The target was NrdH-redoxin, a small redox protein from Actinomycetota. Its binding site combined an exposed strand with the surrounding helices and loops.

Target sequence: MTCAPPTEIVVYWRPGCLFCSSLLRQLDGRGVPHCRVDIRQDPDGAARVRSVANGNETVPTVGIGPVMLVNPDIHTVLAAATEHVPHAVPDGYEPPQPGRFGRWLLSKLSGTPST

Starting nanobody (VHH): EVQLLESGGGEVQPGGSLRLSCAASGFTISNYDMSWYRQAPGKQREWVSTINTGGGTYYAESVKGRFTISRDNAKNTLYLQMSSLRAEDTAVYYCAAGRRVRGPGGRYYVLYYDYWGQGTLVTVKP

Backbone model:
């Protein structure tokens, strides 16, 4: 299935993947627009996943603008979407802290708690 | 500061070759996943190729067998050797650097920071 503009959240998945089903259900339940790429039927999708997962076809993998997330949870997807594709985030979604994705990233780069 | 400067674009005939370069400063490219993207007029930017920190190379199916990604650590420069060019390869080509980080719960993420140069235009004549 080919993703079409303006969808900017792309979920790479395969049938039978429980983590994929869980993530996709949560995106649907929150009304988050996204495109689904079945990597068993889309060789370009499989190649893209392998390019970010050290040659493995690890799913779910989520593309959000310039960011690729391997096996993310819903909160990481929404945080990245707020930062990079805010128009795809449901109205009224408020991160619990300013730039939650940015603070999580900053915490990985320093040792200092971000606030 | 991270800077990326793409060069090497130009006009070529169908079947021709070009080599694109991406000179990096402010970081060592061998420590990053380095990628090429392209954007044709009226289309979304699309991924072309990646070389990861371990030297593994990956390609979009549309360019596999025709394009070769490589790097020169001594010059801190990423390359894209393009051969057998077609009209559909006409686009502005961009390079990008991706940092790998561990996420919550031991998850694994690749974060491409938006360090884009002006791009370099490749035009394949009809």
């Amino acid at each position: 299935m080919t993703c079409a503009p303006p969808t900017e959240i792309v979920v790479y998945w395969r049938p039978g993947c429980l983590f994929c089903s869980s993530l996709l259900r949560q995106l649907d339940g929150r009304g988050v627009p996204h495109c689904r790429v079945d990597i068993r039927q889309d060789p370009d999708g499989a190649a893209r996943v392998r390019s970010v997962a050290n040659g493995n076809e690890t799913v779910p993998t989520v593309g959000i603008g310039p960011v690729m997330l391997v096996n993310p949870d819903i909160h990481t997807v929404l945080a990245a979407a707020t930062e990079h594709v805010p128009h795809a985030v449901p109205d009224g979604y408020e991160p619990p802290q300013p730039g939650r994705f940015g603070r999580w990233l900053l915490s990985k780069l320093s040792g200092t708690p971000s606030t | 500061e991270v800077q990326l400067l793409e060069s090497g674009g130009g006009e070529v005939q169908p079947g021709g070759s070009l080599r694109l370069s991406c000179a990096a400063s402010g970081f060592t490219i061998s420590n990053y996943d380095m990628s090429w993207y392209r954007q044709a007029p009226g289309k979304q930017r699309e991924w072309v190729s990646t070389i990861n920190t371990g030297g593994g190379t990956y390609y979009a199916e549309s360019v596999k067998g025709r394009f070769t990604i490589s790097r020169d650590n001594a010059k801190n420069t990423l390359y894209l050797q393009m051969s057998s060019l077609r009209a559909e390869d006409t686009a502005v080509y961009y390079c990008a650097a991706g940092r790998r980080v561990r996420g919550p719960g031991g998850r694994y993420y690749v974060l491409y920071y938006d360090y884009w140069g002006q791009g370099t235009l490749v035009t394949v004549k009809p």

All structures and outcomes here came from a structural model and remain plausible but untested predictions. Residues are numbered sequentially along each chain, not by an antibody scheme.

Initially, the binder's framework and CDR2 met the target between Pro43 and Gly55, while its CDR3 loop formed backbone hydrogen bonds with the strand at target Met68 and Val70. Each round altered the reference, meaning the best design so far.

## Round 1: Position 112

Valine was tried in place of CDR3 Tyr112, which rested against target Pro66. Computed binding fell steeply, and the binder could not be placed reliably. Valine may have been too short to cover the same surface.

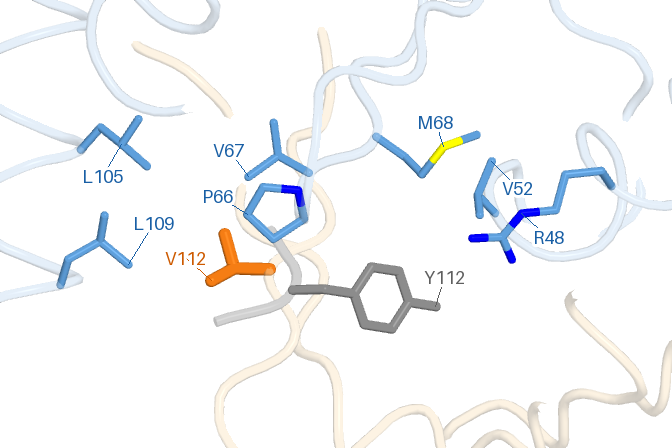
Valine (orange) in place of binder Tyr112 (gray), with target residues including Pro66 and Val67 in blue. Dashes in these pictures mark polar contacts in a single prediction; a bond that most other predictions lack is treated as absent in the text.

## Round 2: Positions 100 and 109

CDR3 received serine in place of Arg100, which hydrogen-bonded to target Asn54 and the Val52 backbone, and proline in place of Tyr109, which touched target Leu69, Pro72 and Thr76. This was a far poorer predicted binder, with no dependable complex. Lost hydrogen bonds or proline's disruption of strand pairing could have been responsible.

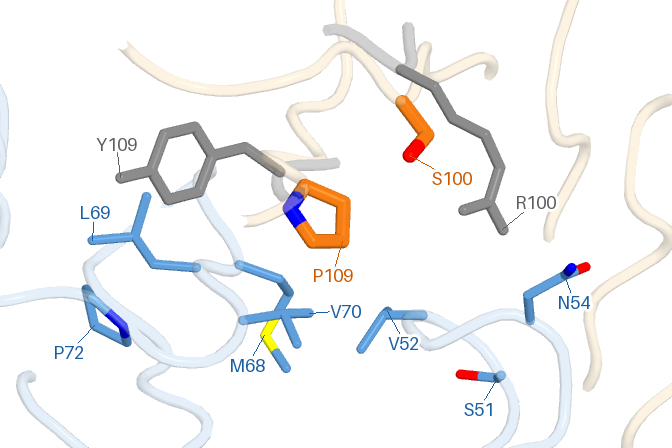
Binder Ser100 and Pro109, with target Val52, Asn54 and Leu69.

## Round 3: Position 112

Histidine went in place of Tyr112, the neighbour of target Pro66. Computed binding held about level, and the reference stayed. Histidine only grazed target Pro66, Val67 and Leu105, but a flat ring apparently served better than valine.

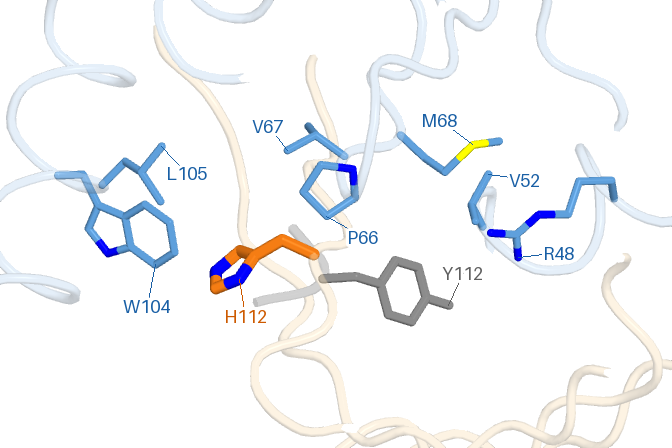
Histidine at binder position 112, with target Pro66, Val67 and Leu105.

## Round 4: Position 100

The change was tyrosine in place of Arg100, the hydrogen-bond partner of target Val52 and Asn54. Computed binding dropped sharply, leaving no trustworthy arrangement. Arginine's long, flexible side chain probably reached acceptors that a rigid ring could not.

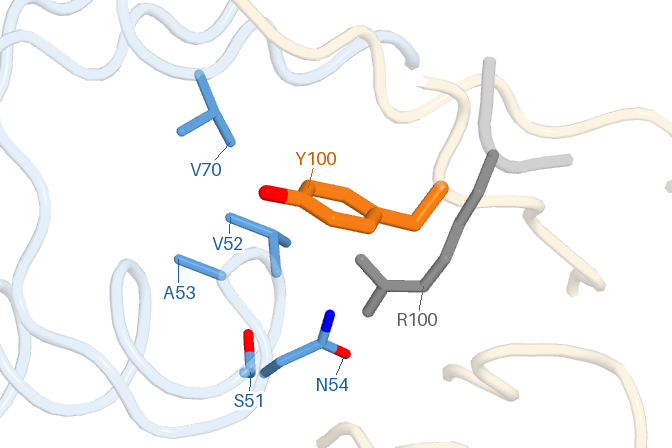
Tyrosine at binder position 100, with target Val52 and Asn54.

## Round 5: Positions 58 and 109

Arginine in place of CDR2 Tyr58 accompanied tryptophan in place of Tyr109. Tyr58 lay against target Arg50 and Ser51 and bonded to the Gly55 backbone; Tyr109 met target Leu69, Pro72 and Thr76. A much poorer predicted binder resulted, its placement uncertain. Repulsion from target Arg50 or tryptophan's bulk may have contributed.

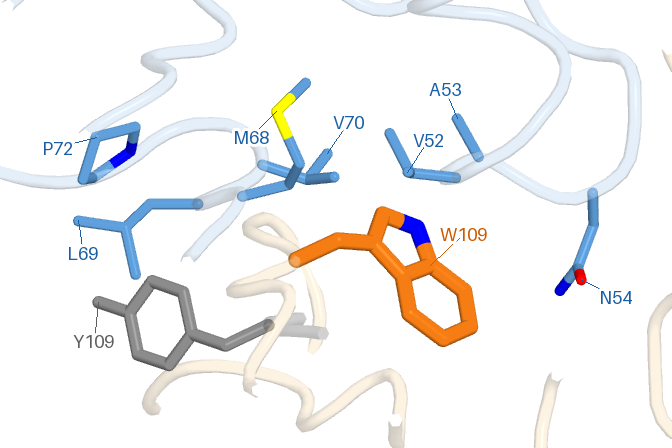
Binder Trp109, laid onto the earlier design's pose, with target Leu69, Val70 and Pro72.

## Round 6: Positions 108 and 109

Phenylalanine went in place of Tyr108, whose backbone paired with target Val70, and glutamate in place of Tyr109, beside target Leu69 and Pro72. Computed binding was essentially unchanged, so neither was kept. The binder shifted: Phe108 met target Thr76 and Trp104, while Glu109 took over the backbone pairing. The loop evidently could slip by one residue.

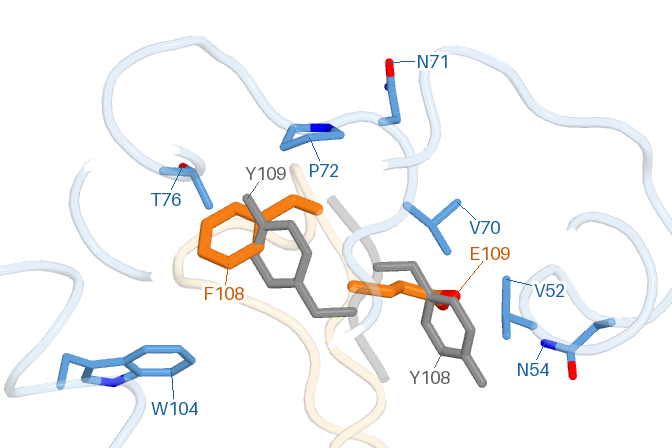
Binder Phe108 and Glu109, with target Val70, Thr76 and Trp104.

## Round 7: Position 108

Glutamine was tried in place of Tyr108, the backbone partner of target Val70. Computed binding went up, making this the reference. Gln108 lay against target Asn71 and Pro72 and hydrogen-bonded to Thr76. The loop shifted, bringing binder Tyr109, Val110 and Leu111 onto target Val70, Leu69 and Val52, respectively. The amide probably anchored this alignment.

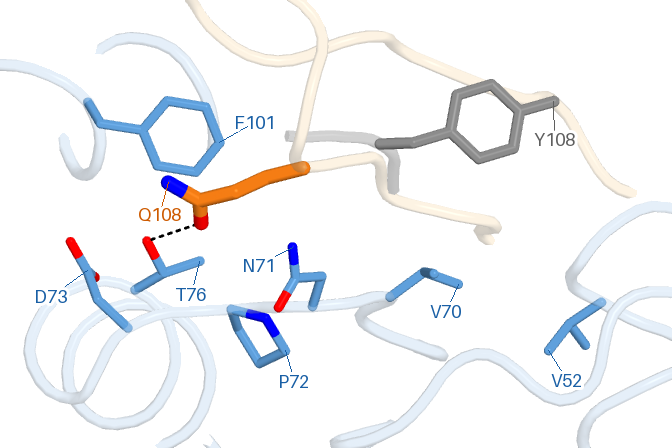
Glutamine at binder position 108, with target Asn71, Pro72 and Thr76.

## Round 8: Positions 108 and 109

Tyrosine in place of Gln108, which bonded to target Thr76, came with lysine in place of Tyr109, which bonded to the target backbone at Val52 and Val70. The pair made a far poorer predicted binder, without a credible complex. Only Lys109 distinguished it from the starting design, suggesting that lysine was poorly tolerated.

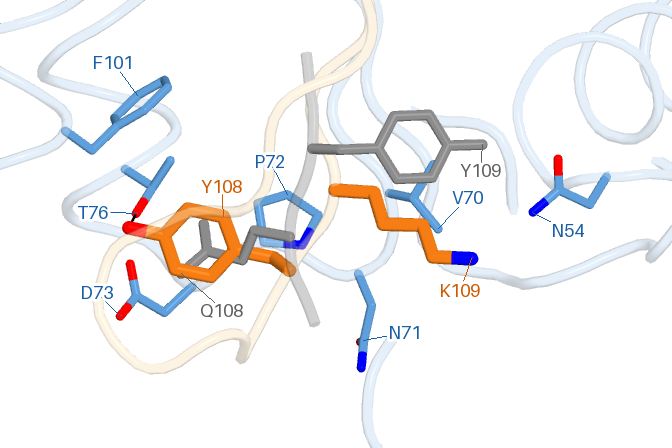
Binder Tyr108 and Lys109, with target Val70, Pro72 and Thr76.

## Round 9: Positions 102 and 109

CDR3 received tyrosine in place of Arg102, which brushed target Trp104, and leucine in place of Tyr109, the partner of target Val52 and Val70. This better predicted binder became the reference. Leu109 preserved the contacts with target Val70, while Tyr102 only skimmed target Asn54 and Phe101. The contacts did not explain the gain, and neither change could be credited alone.

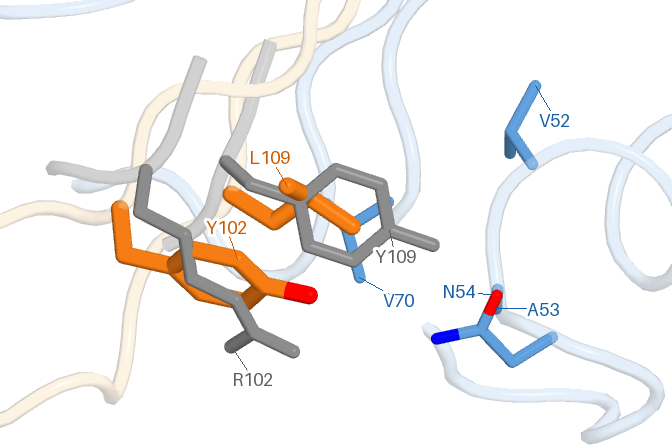
Binder Tyr102 and Leu109, with target Val52, Asn54 and Val70.

## Round 10: Position 107

Isoleucine went in place of CDR3 Arg107, whose backbone bonded to target Asn71. Computed binding went down. Isoleucine made only glancing contact with target Val70 and Asn71, and binder Gln108 lost its bond to target Thr76. Branching near the backbone may have distorted the loop.

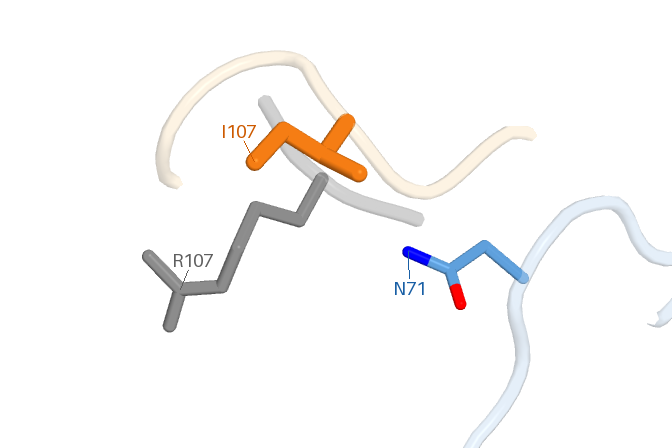
Isoleucine at binder position 107, with target Asn71.

## Round 11: Position 108

Tryptophan was tried in place of Gln108, which touched target Pro72 and hydrogen-bonded to Thr76 and the Asp73 backbone. The variant was a much poorer predicted binder. Its ring leaned on target Asn71 and Phe101, apparently a poor exchange for those hydrogen bonds.

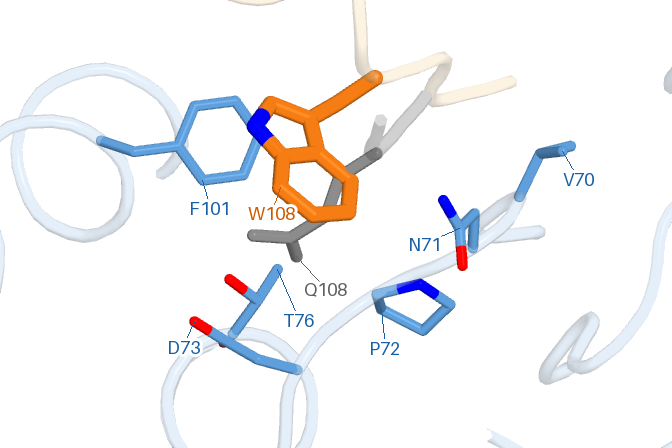
Tryptophan at binder position 108, with target Asn71, Thr76 and Phe101.

## Round 12: Position 108

Next came valine in place of Gln108, the partner of target Pro72, Asp73 and Thr76. Computed binding went far down. Valine scarcely reached this patch, although binder Val101 gained contact with target Lys108. A small side chain fared badly too, suggesting that hydrogen bonding mattered beyond simply avoiding bulk.

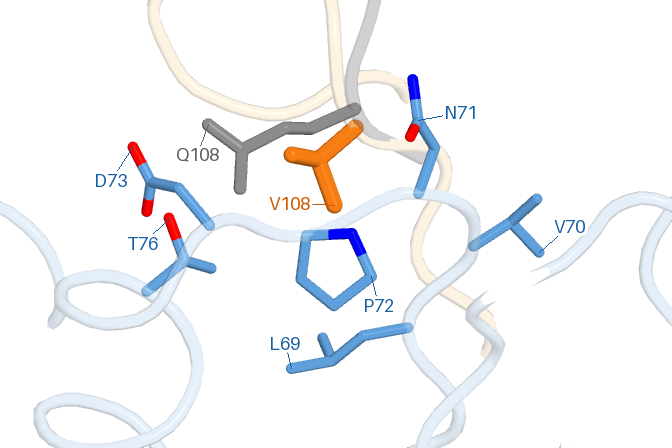
Valine at binder position 108, with target Pro72, Asp73 and Thr76.

## Round 13: Position 109

Phenylalanine went in place of Leu109, which lay against target Val70 and paired with its backbone. The result was a poorer predicted binder. Phe109 kept those contacts and added target Val52 and Ala53, while binder Asn52 and Tyr58 reached target Asn54. These added contacts left the decline unexplained.

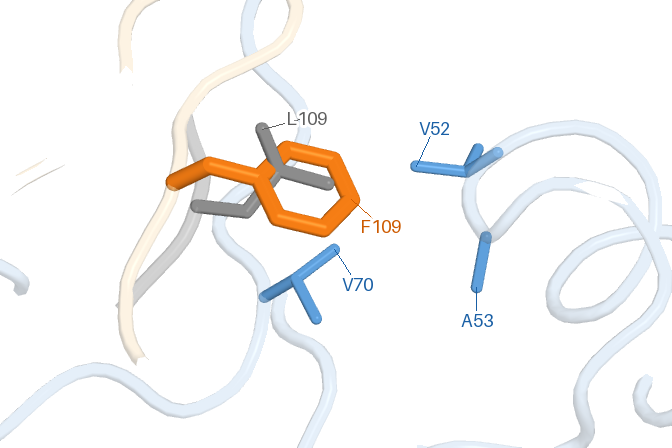
Phenylalanine at binder position 109, with target Val52, Ala53 and Val70.

## Round 14: Position 108

The original tyrosine was tried in place of Gln108, which bonded to target Asp73 and Thr76. Computed binding fell by a wide margin. Tyr108 rested on target Asn71 without those bonds, and binder Tyr58 lost its bond to target Gly55. New contacts elsewhere, with target Asp44, Asn54 and Lys108, apparently could not compensate.

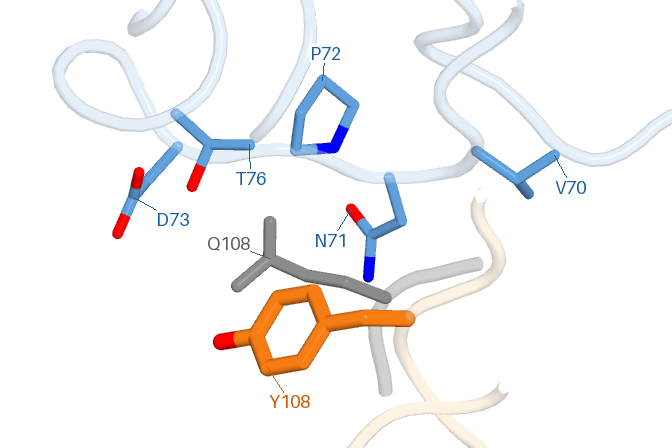
Tyrosine at binder position 108, with target Asn71, Asp73 and Thr76.

## Round 15: Position 109

The change was valine in place of Leu109, the strand partner of target Val70. Computed binding declined. The same contacts persisted, so the cause was unclear; leucine may have fitted better than either a shorter side chain or a larger ring.

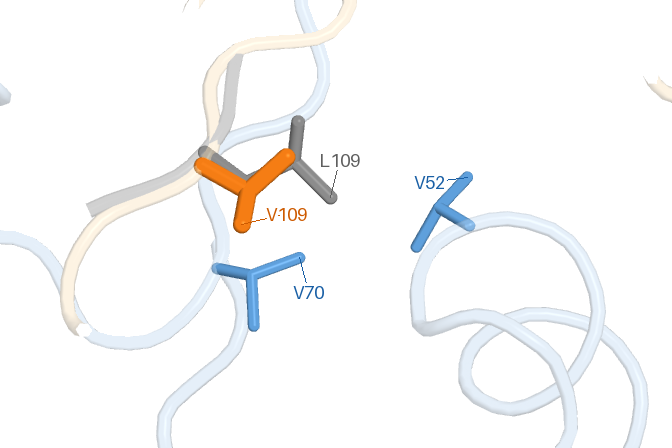
Valine at binder position 109, with target Val52 and Val70.

## Round 16: Positions 111 and 112

Tryptophan in place of Leu111 accompanied isoleucine in place of Tyr112. Leu111 touched target Val52 and paired with the Met68 backbone; Tyr112 covered target Pro66, Val67, Lys108 and Leu109. This gave a far poorer predicted binder with no reliable placement. Tryptophan may have crowded the strand, or isoleucine may have shared valine's shortcomings at 112.

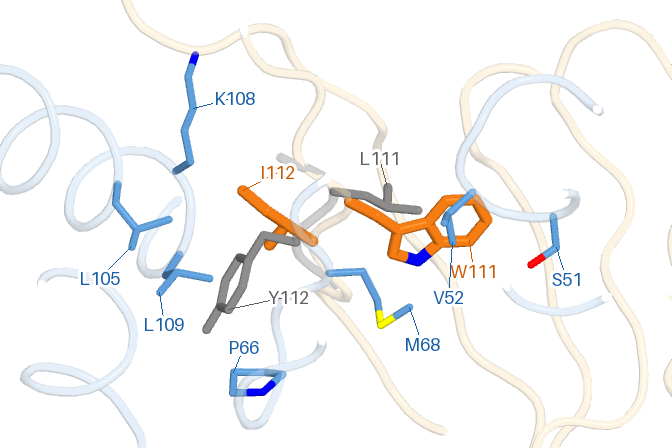
Binder Trp111 and Ile112, with target Val52, Pro66 and Met68.

## Round 17: Position 99

Glutamine went in place of CDR3 Arg99, which sat near target Lys108. Computed binding rose, and the change was kept. Gln99 touched that lysine only lightly, so the gain probably came from removing repulsion between positive charges.

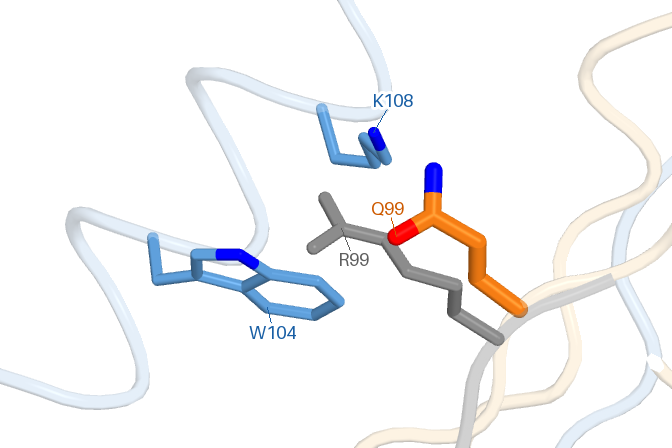
Glutamine at binder position 99, with target Trp104 and Lys108.

## What the predictions favored

The best design carried Gln99, Tyr102, Gln108 and Leu109, and was a far better predicted binder than the starting nanobody.

Final sequence: EVQLLESGGGEVQPGGSLRLSCAASGFTISNYDMSWYRQAPGKQREWVSTINTGGGTYYAESVKGRFTISRDNAKNTLYLQMSSLRAEDTAVYYCAAGQRVYGPGGRQLVLYYDYWGQGTLVTVKP

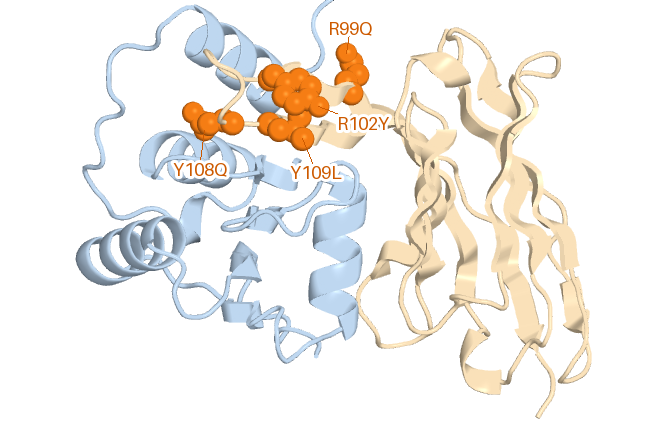
The final complex, with the target pale blue, the binder pale orange and the changed side chains as orange spheres.

The modelled interface centred on CDR3, whose backbone at 109, 111 and 113 paired with target Val70, Met68 and Pro66. Binder Tyr37, Trp47, Tyr58 and Glu61 held the helix around target Arg48, though none was tested alone.

Within CDR3, the predictions favored glutamine at 108 to reach target Asp73 and Thr76, arginine at 100 and 107, leucine at 109, and a ring at 112. Near target Lys108, which formed a salt bridge with binder Asp114, they preferred a neutral residue at binder position 99. They argued against positive charge there, aromatic or nonpolar replacements for Gln108, and side chains branched next to the backbone at 107, 109 or 112.